The target is a LysM domain protein from Enterococcus: MAKEKKASSKEENKKELSKTTQKTIHTVSEGETASEIATRYHMSLRKLLDLNELESSNQVTEGIRLLVE

The starting binder is a nanobody, numbered sequentially along its chain: QVQLVESGGGLVQAGGSLRLSCAASGSTVSDLTMGWYRQAPGKQRELVAAIIAYDLERYGDFVKGRFTISRGNAKNTVYLQMNSLSVEDTAVYYCAAREDDSSSRRYKYWGQGTQVTVSS

Structure prediction before any mutation:
Amino acid sequence: MAKEKKASSKEENKKELSKTTQKTIHTVSEGETASEIATRYHMSLRKLLDLNELESSNQVTEGIRLLVE
Amino acid sequence: QVQLVESGGGLVQAGGSLRLSCAASGSTVSDLTMGWYRQAPGKQRELVAAIIAYDLERYGDFVKGRFTISRGNAKNTVYLQMNSLSVEDTAVYYCAAREDDSSSRRYKYWGQGTQVTVSS
């Protein structure tokens, strides 16, 4: 009984973990800042910039497509 | 282990074009963040271009629309098309790669580099 629940819980955790590391695209809205986007997606600003190969938050401007987690 | 081999460098007159290739083995280029870096004498290595997940492209500010990075998945190769070259583009160009799930820009795999020389 407990092992079957634990095994089911492990598979759900595995699926949830895989889902949380899946990357999607966020298109920057007018007036939206890199810091706000980072906070929204539970990322540090440095991680957001590094993930997107950006040198500074100045490069995060309206219309840019960012990879987010 | 991932191995990267650059080709396509050489001598070119200002205003000219070159296409650099980076052939990868040991992994699929679509599973990697791939980039081109360059280093000129007396300068620090700098990002030229990168291609990340979803084929999103990034360029150093100095590129100003002159270069294009792309993936050729059939040949497991990443390309850098370089147009409107100037003497300031003279450098050794390095192909580099890192896993897409990395949380840092520390590139783990580097080619040996290919020399690009632009004459005036």
């Amino acid at each position: 009984m407990a092992k079957e629940k634990k095994a089911s819980s492990k598979e759900e955790n595995k699926k949830e973990l895989s889902k949380t590391t899946q990357k999607t695209i966020h298109t920057v809205s007018e007036g939206e800042t890199a810091s706000e986007i980072a906070t929204r997606y539970h990322m540090s600003l440095r991680k957001l910039l590094d993930l997107n190969e950006l040198e500074s938050s100045n490069q995060v401007t309206e219309g840019i497509r960012l990879l987010v987690e | 282990q991932v191995q990267l081999v650059e080709s396509g460098g050489g001598l070119v007159q200002a205003g000219g074009s070159l296409r650099l290739s980076c052939a990868a083995s040991g992994s699929t280029v679509s599973d990697l963040t791939m980039g081109w870096y360059r280093q000129a004498p007396g300068k620090q290595r700098e990002l030229v271009a990168a291609i990340i997940a979803y084929d999103l492209e990034r360029y150093g500010d100095f590129v100003k629309g002159r270069f294009t990075i792309s993936r050729g998945n059939a040949k497991n190769t990443v390309y850098l098309q370089m147009n409107s070259l100037s003497v300031e583009d003279t450098a050794v160009y390095y192909c580099a790669a890192r896993e897409d799930d990395s949380s840092s820009r520390r590139y783990k795999y580097w080619g040996q580099g290919t020399q690009v020389t632009v004459s005036s």

All effects on binding described here, like the structures behind them, are computed predictions and not laboratory measurements.

The first variant is A53Q, in the binder's CDR2, where the alanine rests against target L67. The change is predicted to be neutral, and the starting design remains the incumbent. Glutamine touches the same leucine and picks up no hydrogen bond, so its extra length and polar tip seem to add nothing in this setting.

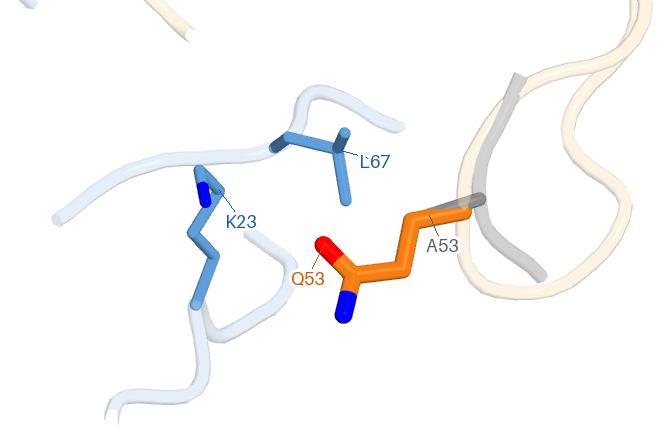
A53Q is shown with the old side chain in gray, the new one in orange, and target K23 and L67 in blue. Throughout, dashed lines are the polar contacts of just the one model drawn; only those that persist from model to model count as bonds in the text.

R58S shortens a CDR2 arginine that hydrogen bonds to the backbone of target N52 and R65 and to the N52 side chain, while lying against N52, E53 and L54. Predicted binding is far weaker. The complex has no reliable modelled arrangement, so there are no new contacts to read. Serine is probably too short, and too poor in donors, to tie those groups together.

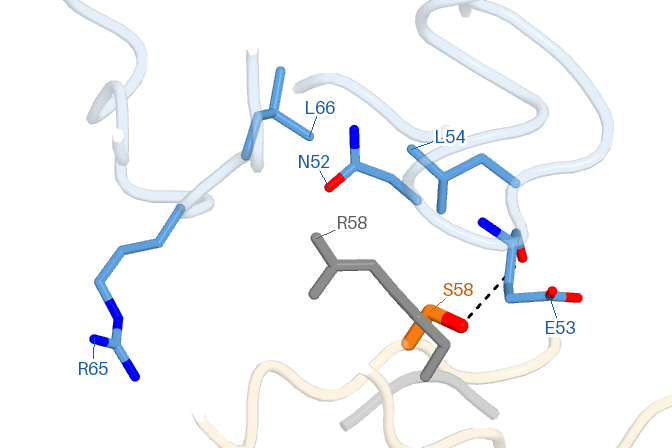
R58S is shown with target N52, E53, L54, R65 and L66.

I52L rearranges the branching of a CDR2 side chain that touches target N52, E53 and L67. The modelled interface is about as good as before, and the change is not kept. Leucine meets the same residues, and binder R98 adds a hydrogen bond to the backbone of target L51. Either aliphatic shape appears to fill this space adequately.

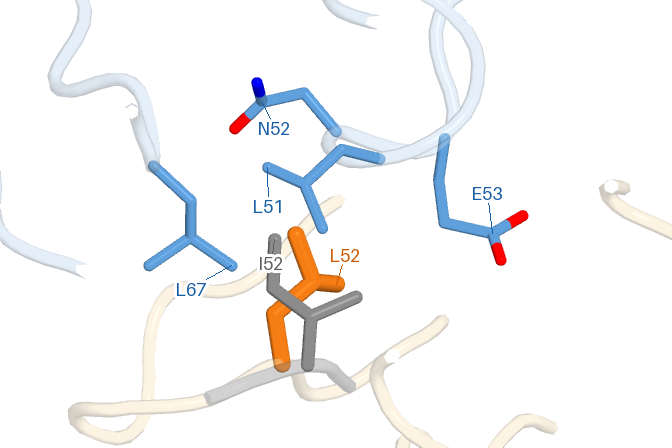
I52L is shown among target L51, N52, E53 and L67.

In CDR3, S103P replaces a serine that leans on target K47. Predicted binding is essentially unchanged, so the incumbent stays. Proline makes no lasting contact with the target, which suggests that the serine's contact is worth little and that the loop tolerates a stiffer backbone here.

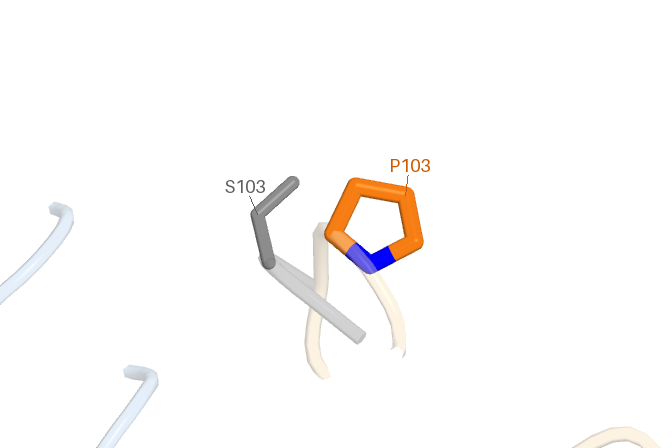
S103P is shown with the old binder laid onto the new pose and no target residue near enough to draw.

A53K/D100R alters the alanine beside target L67 and a CDR3 aspartate whose backbone hydrogen bonds to target K23. The pair is predicted to be deleterious. K53 still touches L67, but R100 has no stable partner. Binder R105 also loses its salt bridges to target E53 and E55, forming one with D50 instead. Added positive charge near target K23 is a plausible cause, although the two changes cannot be judged separately.

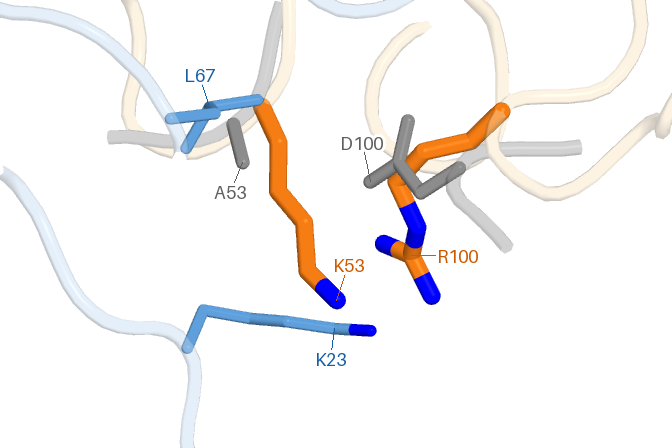
A53K/D100R is shown with target K23 and L67.

R58Q/D100P changes both the arginine that bonds to target N52 and R65 and the aspartate whose backbone bonds to target K23. The modelled interface deteriorates sharply, and the binder can no longer be placed with confidence. Glutamine can donate hydrogen bonds but lacks arginine's reach and charge. Given R58S, that loss may be enough, though proline could also disturb CDR3.

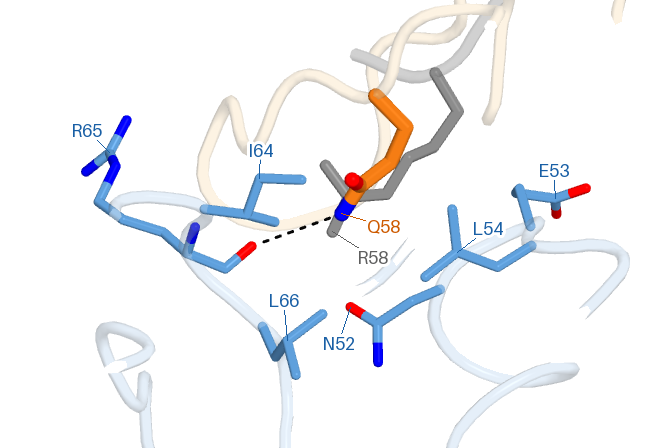
The R58Q change is shown with target N52, E53, L54, I64, R65 and L66.

D100R/D101R reverses two neighboring charges in CDR3, where D100 bonds to target K23 through its backbone and D101 only grazes that lysine. Predicted binding is much weaker, with no dependable pose. Two arginines in place of two acids would be expected to repel the lysine, a reading that also fits A53K/D100R.

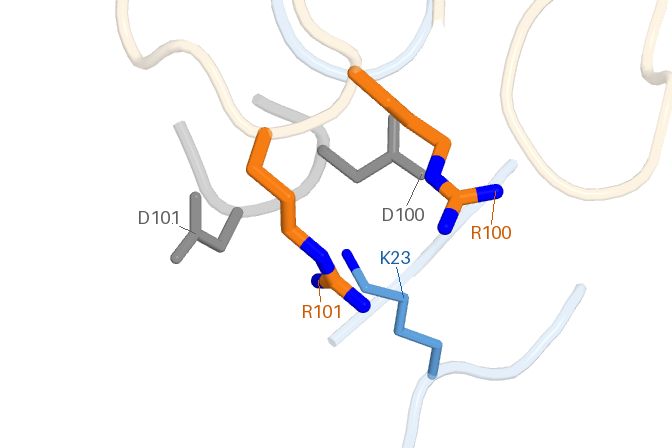
D100R/D101R is shown beside target K23.

A50R/Y107N involves two binder residues that press on target E53, with the CDR3 tyrosine also hydrogen bonding to it. This combination is predicted to be strongly deleterious, and it yields no trustworthy complex. An arginine near a glutamate sounds attractive, but a space that suits alanine may not hold it. Asparagine may also fall short of the bond that tyrosine makes, so either change could be responsible.

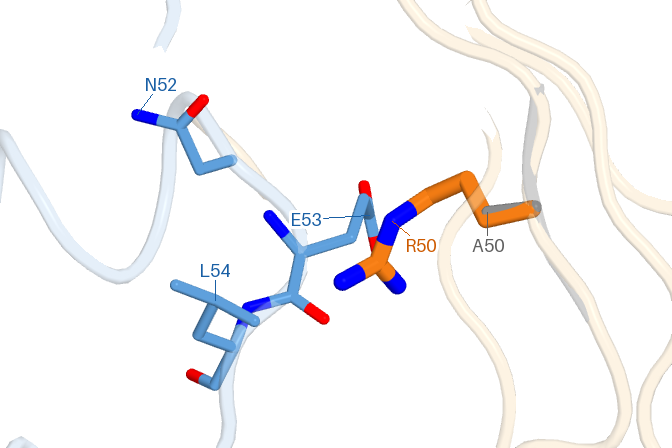
A50R is shown with target N52, E53 and L54, with the variant laid onto the earlier design's pose.

R58K/S103A keeps a positive charge at the position that bonds to target N52 and R65, and trims the serine next to target K47. The modelled interface deteriorates severely, leaving the docking uncertain. Since position 103 tolerates proline, suspicion falls mainly on the lysine. Its single amino group probably cannot reproduce the spread of hydrogen bonds offered by arginine's flat guanidinium group.

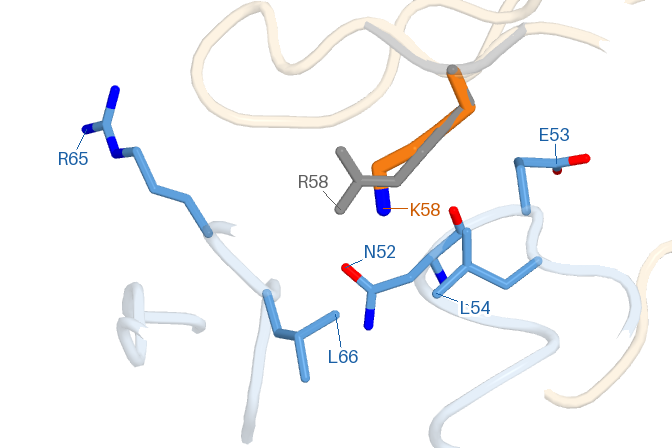
R58K is superposed on the earlier design's pose, with target N52, E53, L54, R65 and L66.

R58Q/R105Y pairs glutamine at the position facing target N52 and R65 with a change in CDR3. There, R105 lies against target D50 and E53, forms salt bridges with E53 and E55, and bonds to the L54 backbone. Predicted binding is far weaker, and no convincing pose emerges. Losing R58 could account for this, as in the earlier variants, so the result says little about the tyrosine.

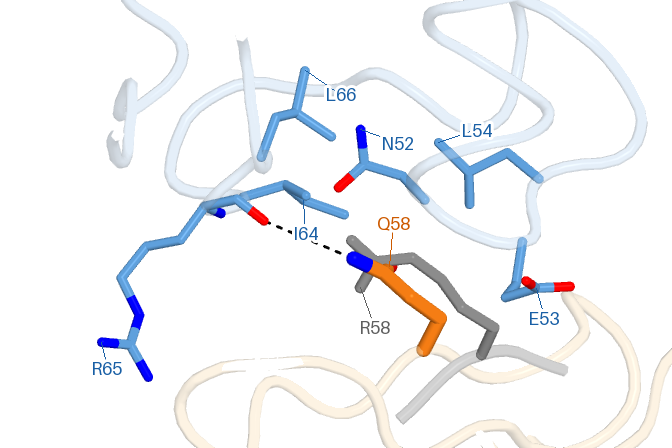
R58Q is shown amid target N52, E53, L54, I64, R65 and L66.

R58L puts a purely hydrophobic side chain in place of the arginine that bonds to target N52 and R65. It is predicted to be highly deleterious, with the binder's placement unresolved. Leucine could offer some packing, but its side chain makes no hydrogen bonds, which points to arginine's polar tip as an important part of its contribution.

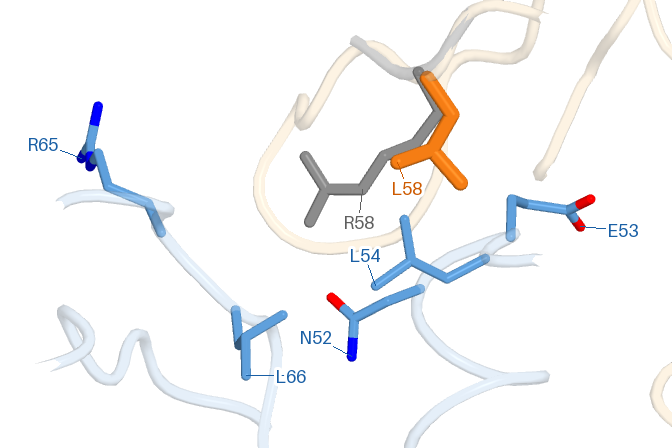
R58L is overlaid on the earlier design's pose, with target N52, E53, L54, R65 and L66.

L56Y/S102R enlarges a CDR2 leucine that sits on target R65 and L67 and a CDR3 serine that just brushes target L51. The modelled interface deteriorates. Both new residues keep those partners, but the binder shifts. The salt bridge from binder R105 to target E55 disappears, and binder D61 gains a backbone hydrogen bond to E55 while bringing its own negative charge close. Extra bulk at either position may force this less favorable fit.

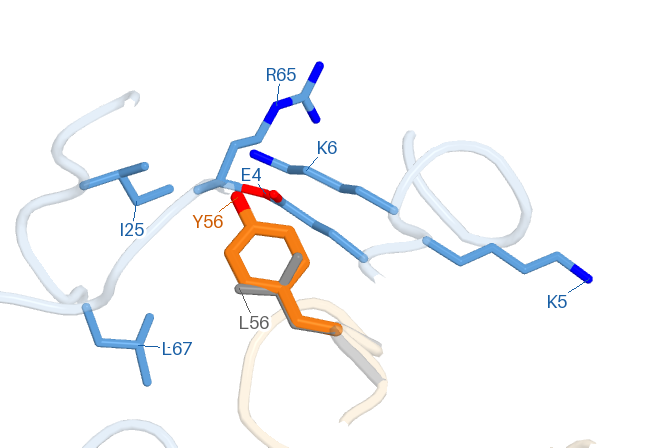
L56Y is shown with target residues including I25, R65 and L67, with the old binder laid onto the new pose.

R105Y/K108R replaces the arginine that pairs with target E53 and E55, along with a CDR3 lysine that has no consistent target contact. Predicted binding is stronger, and this variant becomes the incumbent. Y105 lies against target K47, D50 and L51 and hydrogen bonds to E69, while binder R98 gains a bond to the L51 backbone. R108 finds no steady partner, so the tyrosine is the likelier contributor, although it is not tested alone. Its ring and hydroxyl may be worth more than the salt bridges given up. The result also supports blaming R58Q for the outcome of R58Q/R105Y.

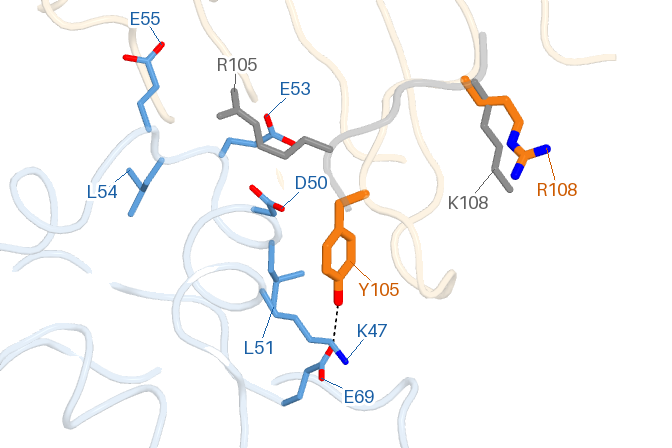
R105Y/K108R is shown with target K47, D50, L51, E53, L54, E55 and E69.

On this new background, R58H swaps the arginine bonded to target N52 and R65 for an imidazole ring. The modelled interface deteriorates greatly. Histidine keeps both backbone hydrogen bonds, but loses the bond to the N52 side chain and touches L54 in place of E53. Binder framework residues Y37 and L47 gain contacts with target E53 and E55, respectively. These differences do not fully explain so large a drop, but arginine's combination of reach, charge and donor geometry seems hard to imitate.

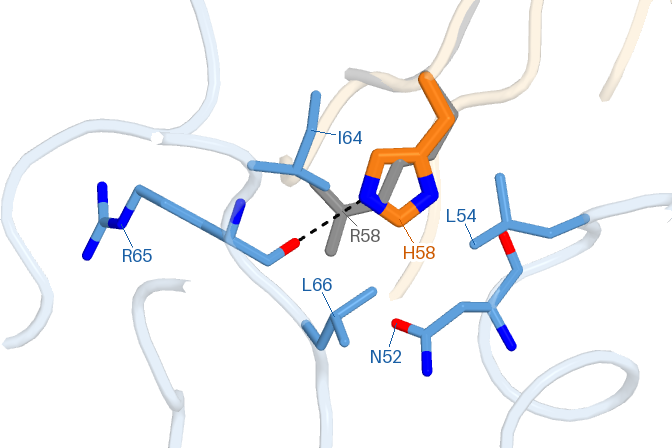
R58H is shown with target N52, L54, I64, R65 and L66, with the old binder fitted onto the new pose.

I52R introduces a charge where the incumbent's isoleucine touches target N52 and L67. Predicted binding is much weaker. R52 keeps those contacts and hydrogen bonds to N52, but binder R58 loses its own bond to that side chain. Binder T33 and L56 also let go of target E53 and R65, respectively, although other contacts form. Since leucine is tolerated here, the long, charged arginine probably crowds R58 and competes for its partner.

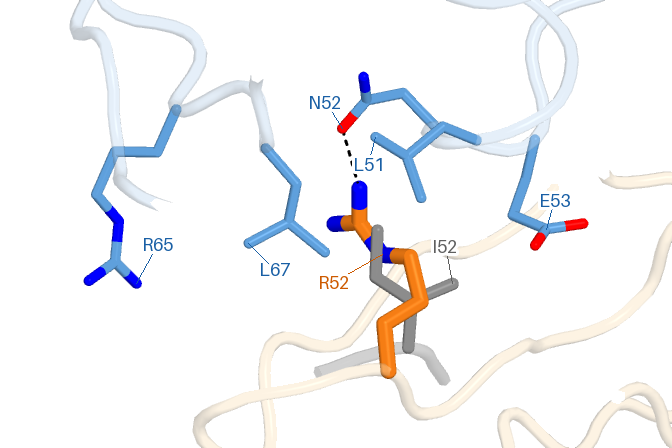
I52R is shown with target L51, N52, E53, R65 and L67.

L56I moves the branch point of the side chain resting on target R65 and L67. The change is predicted to be beneficial and joins R105Y/K108R in the incumbent. I56 touches only R65 in this model, while binder I52 regains contact with target E53. The β-branched residue may help CDR2 settle against the target, but the contacts alone give no clear explanation.

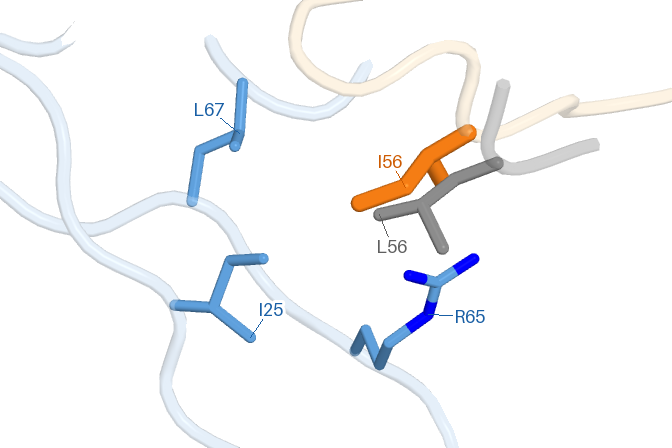
L56I is shown next to target I25, R65 and L67.

A53Q/D100F revisits the alanine on target L67 and the aspartate whose backbone bonds to target K23. The modelled interface improves, and both changes are carried forward. Q53 hydrogen bonds to target K23 and the T21 backbone, and F100 rests on T20. Binder Y54 adds packing against K23 and binder L47 engages target E55, while R58 loses contact with target L54. A53Q alone is neutral in the starting design, so the gain may come from phenylalanine, from the pairing or from the newer background. Uncharged side chains appear to suit the area around K23 better than the basic ones tried at these same positions.

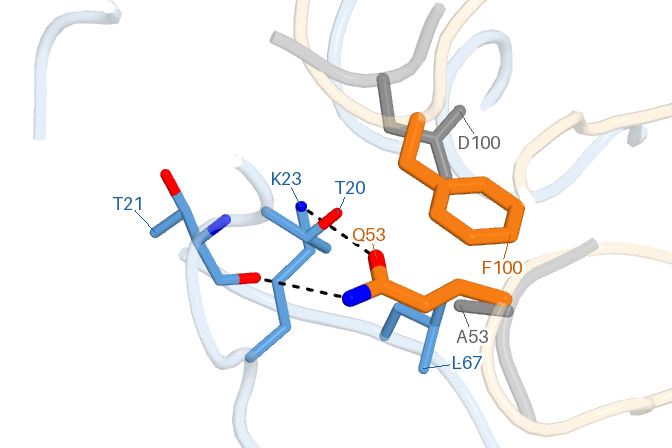
A53Q/D100F is shown with target T20, T21, K23 and L67.

I56V/E99Y shortens the isoleucine, which in the current incumbent touches both target R65 and L67, and replaces a CDR3 glutamate with no persistent target contact. Predicted binding is weaker, and neither change is kept. V56 reaches only L67, and Y99 gains no steady contact. Binder L47 loses its hold on target E55 and binder R98 its bond to the D50 backbone, while Q53 picks up target L67. Valine may be too small to reach R65, or the tyrosine may disturb its neighbor R98.

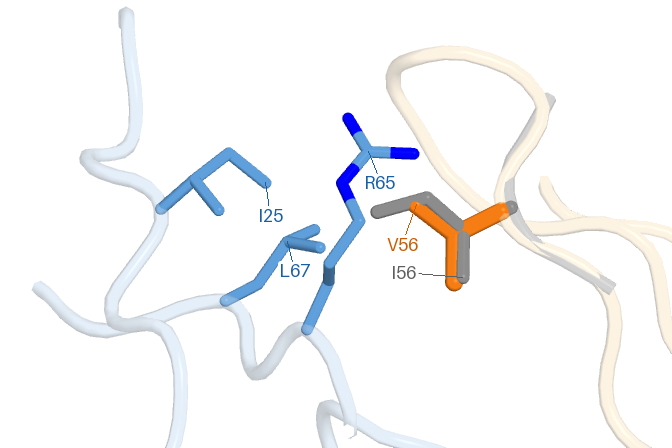
The I56V change is shown with target I25, R65 and L67.

The best design overall carries A53Q/L56I/D100F/R105Y/K108R. Its interface is modelled with confidence, and its predicted binding is far stronger than that of the starting nanobody.

Final sequence: QVQLVESGGGLVQAGGSLRLSCAASGSTVSDLTMGWYRQAPGKQRELVAAIIQYDIERYGDFVKGRFTISRGNAKNTVYLQMNSLSVEDTAVYYCAAREFDSSSYRYRYWGQGTQVTVSS

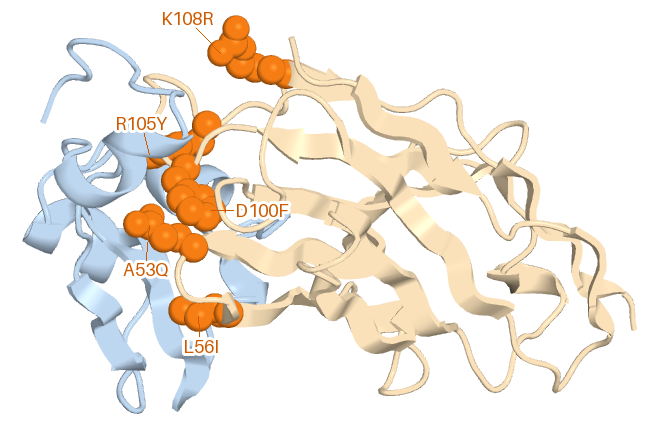
The whole final complex is shown with the target in pale blue, the binder in pale orange and the side chains that differ from the start as orange spheres.

Against this target, the predictions favor above all an arginine at binder position 58, bonding to target N52 and the R65 backbone. Every variant with serine, glutamine, lysine, leucine or histidine there has far weaker predicted binding. Next to it, target E53 is held by a salt bridge from binder R98, hydrogen bonds from Y37 and Y107, and packing from T33, L47, A50 and I52. Along target R65 and L67, the models prefer medium aliphatic side chains, with isoleucine or leucine at binder position 52 and isoleucine at 56, while binder Y54 covers target K23, I25 and L67.

Around target T20, T21 and K23, the favored combination is binder Q53 and F100 with D101 retained, which in the final model bonds to T21 and forms a salt bridge with K23. Tyrosine at binder position 105, introduced together with R108, suits the patch formed by target K47, D50, L51 and E69. The predictions argue against arginine at binder position 52 and against added positive charge at 53, 100 and 101. They also advise caution with A50R, Y107N, and tyrosine or valine at 56, though these, like the charge changes near K23, are seen only in paired variants.